The binder covers a mostly helical surface of its target, a TetR family transcriptional regulator from Gammaproteobacteria, where leucines and alanines lie among serines and charged side chains.

Target sequence: MPAPKHTIAEQEKLILDAAAQCILDTSLIDFKMSAIAKKAGLSMGSVYKHIQSKEDVLVALSVRLDSQASNVIRFILALPYSLPAKIVAINLVSQESMYIYSFSYQLLTMISSRDLLAKASDKWLAKLSLVSTEIRFQFQDALREAVGSEELLCEEEEKEALIEEFMLLHWAVNIGSPQILNHPHETHINEAKVNVNVPLTLGHPLMRATIRMTNCYPWKYPVTRKELSEIEQVLIKNDLR

The starting design is a minibinder of 64 residues: MVTITYEEFAKRAQDYDIDDEDDFDKLIDLYLRAVRGFVKENGLDGLSNKEAYIEFLFDYRMFI

Computed backbone of the complex, before any changes:
């Protein structure tokens, strides 16, 4: 038998690229599976081997977004700065660099729906769990290392509870902030920002609040604006801001 | 089936490429063992398989 024109992975990439474009052309609600097949240049049968529903499309694109985010987070956590400053500095990354598409924050909100996830295939739920696990453990492993090196000061018996509390706080801010900053009223009022991926500044009220909340934890050295400014320049040099 | 903890799943999963077909089969086995361990540990035996996958995802996706 001759080799297929595309590997399974190559077909999947073509389908997801087409899906993202179909969503950009229409919306997260209105895109059509048949339009994906046409744009990818594949039969519906080939498309259904990879994605079986619109919900699969949404979950599969979320896997792509989280994979990109995982790579950016890995890069930042490897920088030679204090851990709490690196964690705060993640908020300085542009949406495009972290999450690729203009629709990504809306998509990430939608996949928090149990009803949506119930309609996704087991394959895509597993892939989403795998990449989410990778992201979570990057933070958890870094925080455990910080306790072991006395960068984060806590007793061994309290370590896991403190780490969980810290991660929960930052996760809540990360989930909530795009919804507030991209709220329909704010989008309407700030129409000029619709096509601009504007990352937070160090002086932004959310950044100030995040720094304060982080510094309430028992770090050996608190996060400073000077250190964050140095990280910001690294992000600019690497096209992440 | 031999179960594993979420932490063991996460560490072992890092050895595999999610996009490689053979590695993905191994990852799925690891994932299912972790989901079963999660169900057992949390007393969730009444959930369908799909419900268990979703609760497992939410338990670990909700943290950064």
């Amino acid at each position: 038998m001759p080799a297929p024109k595309h590997t399974i992975a190559e077909q999947e990439k073509l389908i997801l690229d087409a899906a993202a474009q179909c969503i950009l052309d229409t919306s997260l609600i209105d895109f059509k599976m048949s339009a994906i097949a046409k744009k990818a240049g594949l039969s519906m049968g080939s498309v259904y081997k990879h994605i079986q529903s619109k919900e699969d499309v949404l979950v599969a694109l979320s896997v792509r977004l989280d994979s990109q985010a995982s790579n950016v987070i890995r890069f930042i956590l490897a920088l030679p700065y204090s851990l709490p400053a690196k964690i705060v500095a993640i908020n300085l990354v542009s949406q495009e660099s972290m999450y690729i598409y203009s629709f990504s924050y809306q998509l990430l909100t939608m996949i928090s729906s149990r009803d949506l996830l119930a309609k996704a295939s087991d394959k895509w739920l597993a892939k989403l769990s795998l990449v989410s696990t990778e992201i979570r453990f990057q933070f958890q492993d870094a925080l455990r290392e910080a306790v072991g090196s006395e960068e984060l000061l806590c007793e061994e018996e309290e370590k896991e509870a403190l780490i969980e509390e810290f991660m929960l706080l930052h996760w809540a801010v990360n989930i909530g902030s795009p919804q507030i900053l991209n709220h329909p009223h704010e989008t309407h009022i700030n129409e000029a920002k619709v096509n601009v991926n504007v990352p937070l500044t160090l002086g932004h009220p959310l950044m100030r609040a995040t720094i304060r909340m982080t510094n309430c934890y028992p770090w050996k050295y608190p996060v400073t604006r000077k250190e964050l400014s140095e990280i910001e320049q690294v992000l600019i040099k690497n096209d992440l801001r | 089936m031999v179960t594993i903890t979420y932490e063991e799943f996460a560490k072992r999963a890092q050895d595999y490429d999610i996009d490689d077909e053979d590695d993905f089969d191994k990852l799925i086995d690891l994932y299912l063992r972790a989901v079963r361990g999660f169900v057992k540990e949390n007393g969730l035996d009444g959930l369908s398989n799909k419900e268990a996958y979703i609760e497992f995802l939410f338990d670990y996706r909700m943290f950064i």

All structures and binding changes here are computed, not measured. Each variant is made from the best design so far, called the parent, and compared with it. Edits are always to the binder.

## Ile54 to Trp

Ile54, in the binder's third helix, rests against target Leu117 and Ala118. What happens when it becomes Trp?

Predicted affinity is far lower, and the binder can no longer be placed reliably. The bulky indole probably cannot fit where isoleucine sits.

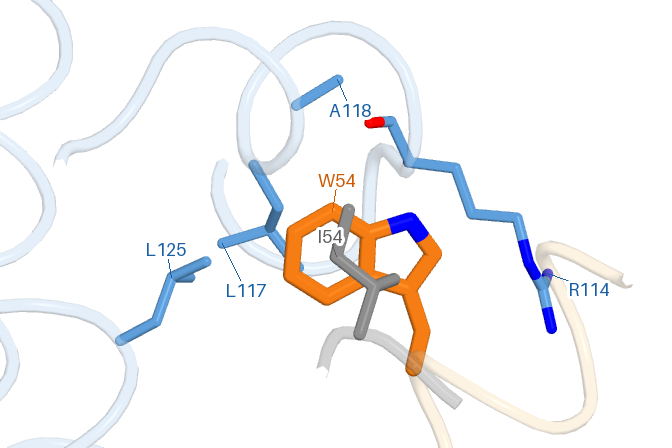
Ile54 to Trp, laid onto the parent's pose, with the old side chain gray, the new one orange, and target Arg114, Leu117, Ala118 and Leu125 blue. Dashes in these pictures mark polar contacts in a single prediction; the text goes by what most predictions agree on, which may be fewer bonds.

## Glu21 to Leu

Glu21, in the second helix, only grazes target Ile8. How does a nonpolar Leu fare there?

It is expected to hurt badly, leaving no dependable model of the complex. So faint an original contact does not explain the loss.

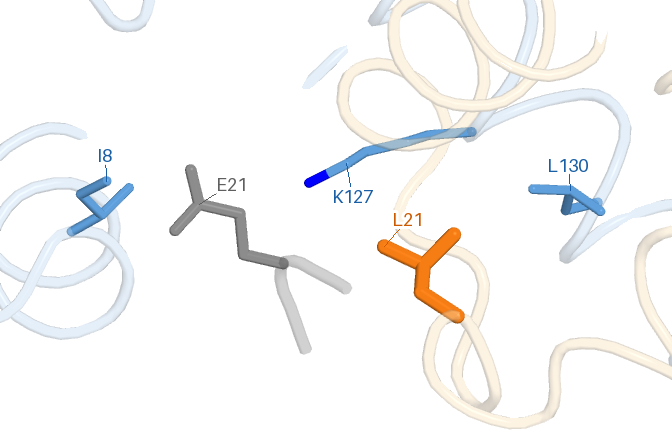
Glu21 to Leu, laid onto the parent's pose, near target Ile8, Lys127 and Leu130.

## Met62 to Glu

Met62, in the binder's tail, lies against target Trp171. What does Glu do in its place?

The edit is predicted to weaken binding greatly, and the binder's placement becomes uncertain. An aromatic ring likely favors greasy methionine over a carboxylate, which is costly to remove from water.

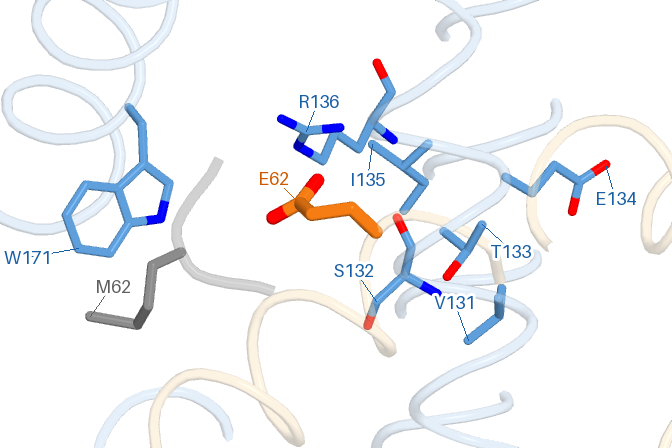
Met62 to Glu, laid onto the parent's pose, with target residues including Ile135, Arg136 and Trp171.

## Ala13 to Val

Ala13, in the first helix, just reaches target Leu130. Does Val make a difference?

Predicted affinity is much higher, and this variant becomes the parent. Val13 lightly meets target Leu130 and Thr133, while the backbone of binder Ile64 gains a hydrogen bond to target Tyr99. Valine may fill spare room, though such light contacts hardly explain the size of the gain.

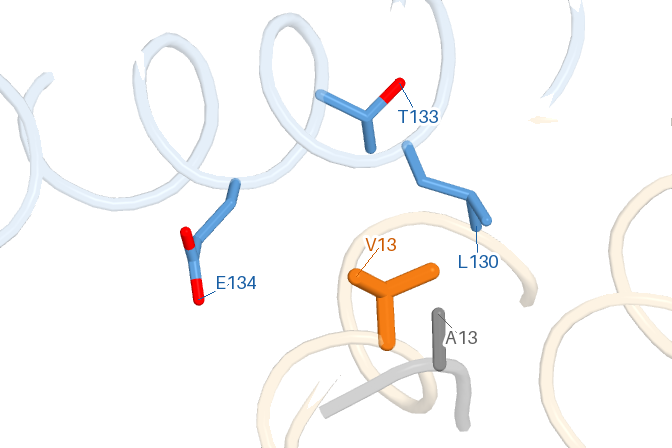
Ala13 to Val beside target Leu130, Thr133 and Glu134.

## Asp45 to Glu

Asp45 sits in a binder loop with no lasting contact to the target. What comes of lengthening it to Glu?

The edit is predicted to be neutral and is not kept. Glu45 also stays clear of the target and carries the same charge, so the interface presumably feels little change.

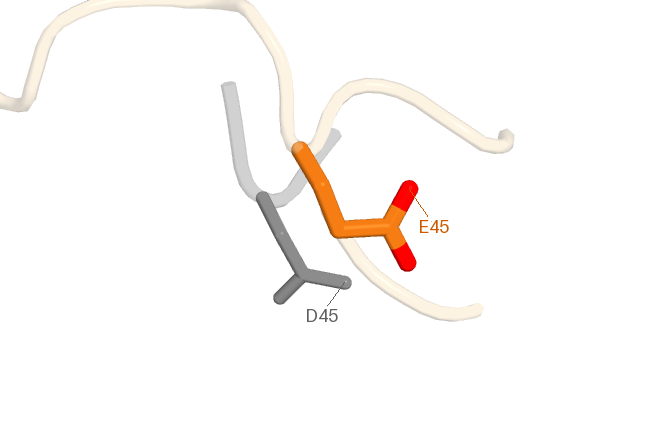
Asp45 to Glu, with no target residue near enough to draw.

## Phe24 to Leu

Phe24, in the second helix, leans on target Lys127 and Leu130. How does Leu compare?

Predicted affinity is about the same, and Phe stays. Leu24 keeps the contact with Lys127 but not Leu130, and binder Lys50 meets target Ala118. The ring seems dispensable.

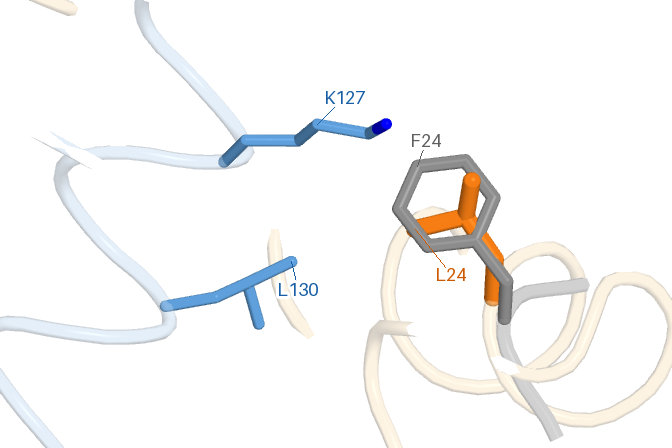
Phe24 to Leu beside target Lys127 and Leu130.

## Tyr60 to Ala

Tyr60, in the third helix, brushes target Arg136. What follows from trimming it to Ala?

This is predicted to improve binding and is carried forward. Ala60 sits lightly among target Ser129, Ser132, Thr133 and Arg136. The backbone of binder Asp59 now hydrogen bonds to Arg136, and binder Arg61 forms a salt bridge with target Asp66, although the bond to Tyr99 goes. Removing the ring may let its neighbors settle closer.

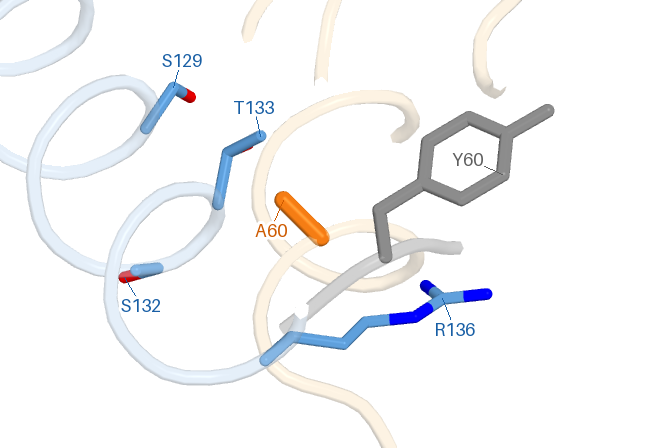
Tyr60 to Ala among target Ser129, Ser132, Thr133 and Arg136.

## Tyr31 to Ile

Tyr31, in the second helix, covers target Ala126 and Ser129. What is the effect of Ile?

It is predicted to be strongly deleterious. Ile31 retains only Ala126, and binder Tyr53 and Phe56 lose their contacts with target Asp122 and Ser129, respectively. A short, branched side chain probably cannot span these small residues as the ring does.

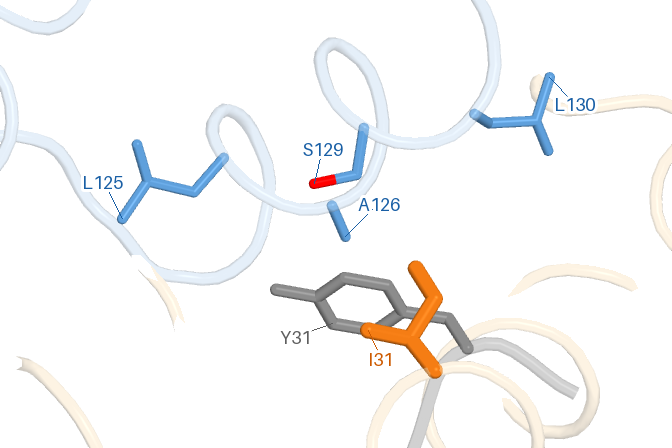
Tyr31 to Ile facing target Leu125, Ala126, Ser129 and Leu130.

## Tyr31 to Val and Ile64 to Asp

Tyr31 covers target Ala126 and Ser129, while the terminal Ile64 nestles against target Ser132, Ile135 and Arg136. What if they become Val and Asp?

Predicted affinity falls steeply. Val31 touches Ala126 and Leu130 but misses Ser129, as Ile did, and Asp64 has no stable hold on the target. Lost packing at either site could be responsible.

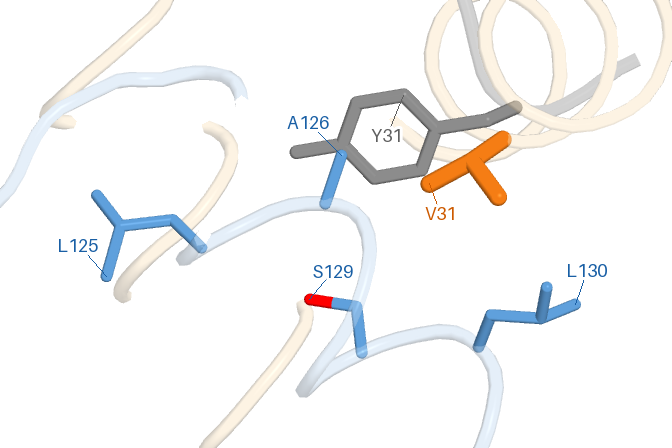
Tyr31 to Val facing target Leu125, Ala126, Ser129 and Leu130.

## Glu21 to Phe

In the current parent, Glu21 has no persistent partner on the target. How does Phe do here?

It is expected to hurt, even though Phe21 reaches target Ile8 and Ala9. The contacts do not explain this. Since Leu also fared poorly, the position may prefer a charged or polar residue.

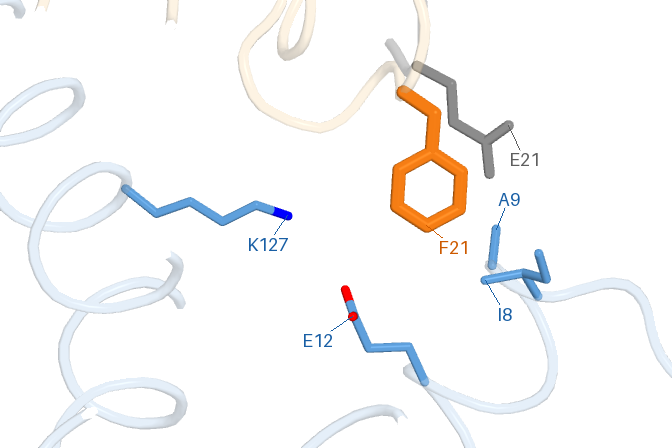
Glu21 to Phe near target Ile8, Ala9, Glu12 and Lys127.

## Phe63 to Tyr

Phe63, in the tail, lies among target Arg136, Glu164, Met167 and Leu168. What does the added hydroxyl of Tyr do?

It is predicted to impair binding severely. Tyr63 keeps only Met167, and binder Tyr6 loses its hold on target Thr133. This partly nonpolar site may have no room or partner for a hydroxyl, forcing the binder to shift.

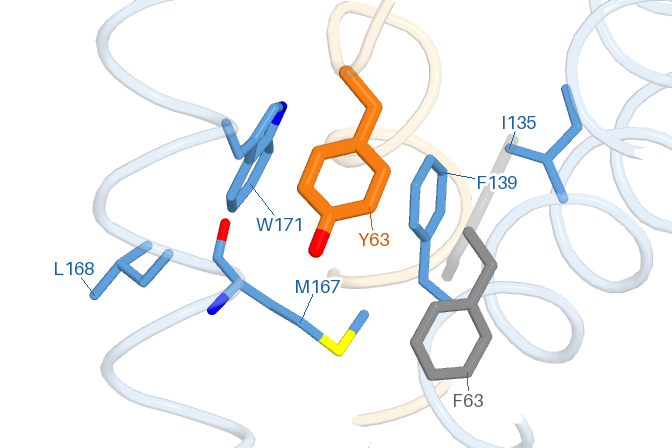
Phe63 to Tyr, with the parent laid onto the new pose, near target Ile135, Phe139, Met167, Leu168 and Trp171.

## Phe9 to Val

Phe9, in the first helix, presses on target Leu130 and Thr133. What happens with Val?

Predicted affinity is much lower. Val9 scarcely reaches Leu130, and the hydrogen bond from binder Tyr6 to Thr133 disappears. Being nonpolar is apparently not enough without the ring's reach.

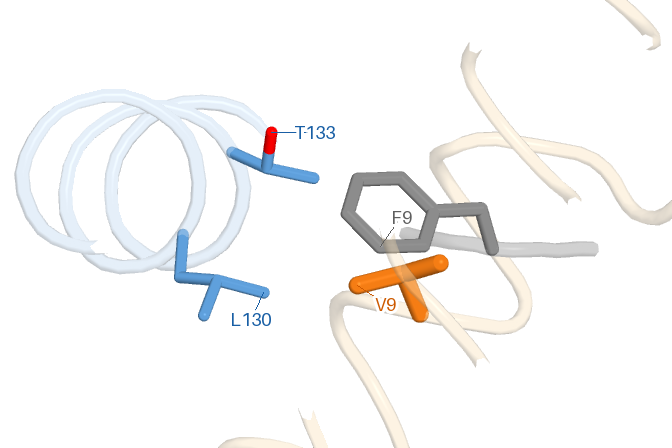
Phe9 to Val beside target Leu130 and Thr133.

## Ile28 to Tyr and Asp59 to Phe

Ile28, in the second helix, skims target Ala126, and Asp59, in the third, bonds through its backbone to target Arg136. How do Tyr and Phe fare in their places?

Together they are predicted to strengthen binding, giving a new parent. Tyr28 sits more fully on Ala126, Phe59 keeps the backbone bond and lies against Arg136, and binder Phe63 reaches target Trp171. The added packing probably helps, but neither edit can be credited alone.

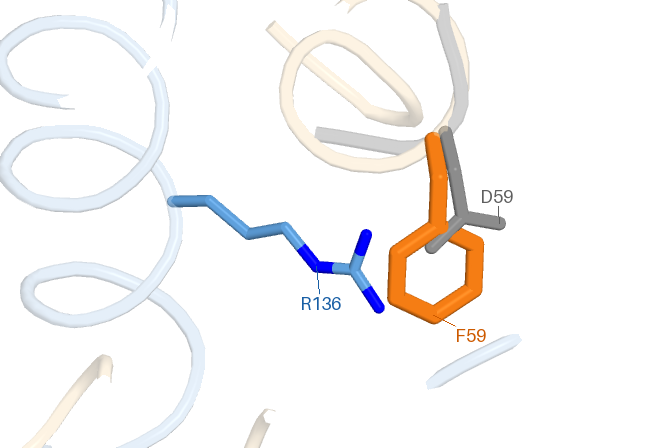
Asp59 to Phe beside target Arg136.

## Tyr6 to Glu and Phe56 to Gln

Tyr6, in the first helix, hydrogen bonds to target Thr133 and rests on it and Arg136. Phe56, in the third, covers target Ser129. What results from changing them to Glu and Gln?

The pair is expected to hurt greatly. Glu6 forms a salt bridge with Arg136 and Gln56 hydrogen bonds to Ser129, but binder Glu7 loses its bridge to target Arg144. The new polar bonds must compete with water and may not repay the lost aromatic packing.

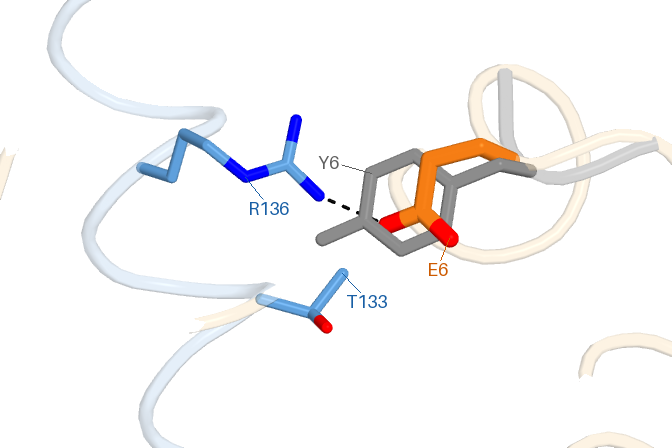
Tyr6 to Glu beside target Thr133 and Arg136.

## Gln14 to Phe and Arg61 to Ile

Gln14, in the first helix, touches target Glu134 and Phe137. Arg61, in the third, pairs with target Asp66 and hydrogen bonds to Ser132. What if they become Phe and Ile?

The variant is predicted to weaken binding sharply. Phe14 adds target Gln138 to its contacts, while Ile61 trades arginine's interactions for a backbone hydrogen bond to target Trp171. The lost salt bridge is a plausible cause, though the edits are not separated.

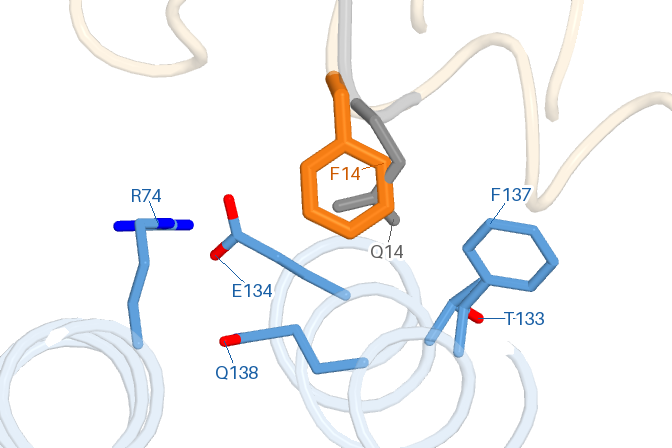
Gln14 to Phe near target Arg74, Thr133, Glu134, Phe137 and Gln138.

## Gln14 to Met

With Gln14 lying against target Glu134 and Phe137, what does Met alone change?

Predicted affinity is essentially unchanged, and the parent stays. Met14 touches the same residues, suggesting that a flexible chain of this length matters more than the amide.

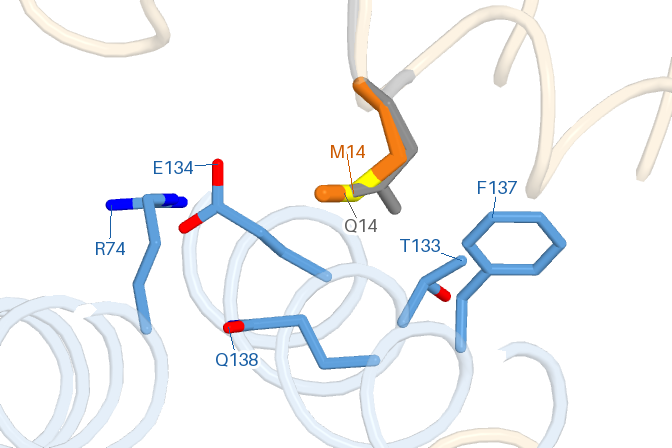
Gln14 to Met near target Arg74, Thr133, Glu134, Phe137 and Gln138.

## What the target wants

The best design carries Ala13 to Val, Ile28 to Tyr, Asp59 to Phe and Tyr60 to Ala. Its interface is modelled with confidence, and its predicted affinity is far above that of the start.

Its sequence: MVTITYEEFAKRVQDYDIDDEDDFDKLYDLYLRAVRGFVKENGLDGLSNKEAYIEFLFFARMFI

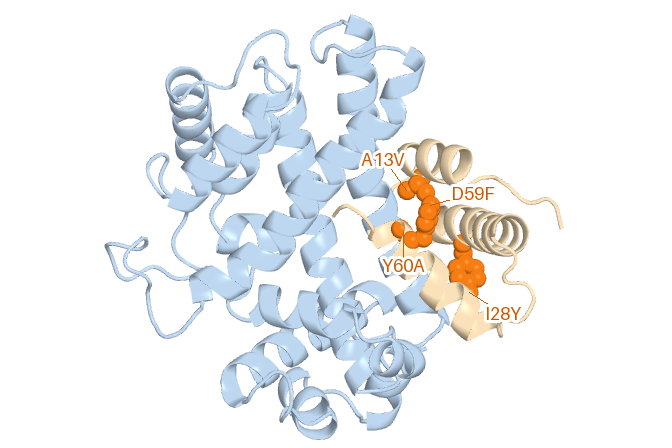
The final complex, with the target pale blue, the binder pale orange and the side chains that differ from the start as orange spheres.

The predictions favor aromatic cover along the target helix from Ala126 to Arg136, most clearly from binder Phe9 and Tyr31. Rings at binder positions 6, 28, 56 and 59 are supported only by paired edits, as are nonpolar Ile64 and the Arg61 salt bridge. Size needs to match the site, with Val favored at 13, Ala at 60 and Ile at 54. In the tail, Met62 and Phe63 suit the patch around target Trp171, while positions 14, 24 and 45 tolerate the mild replacements tried.

The predictions disfavor great bulk at 54, short branched residues at 9 and 31, negative charge at 62, a hydroxyl on the ring at 63, and greasy replacements for Glu21, even one that adds contacts.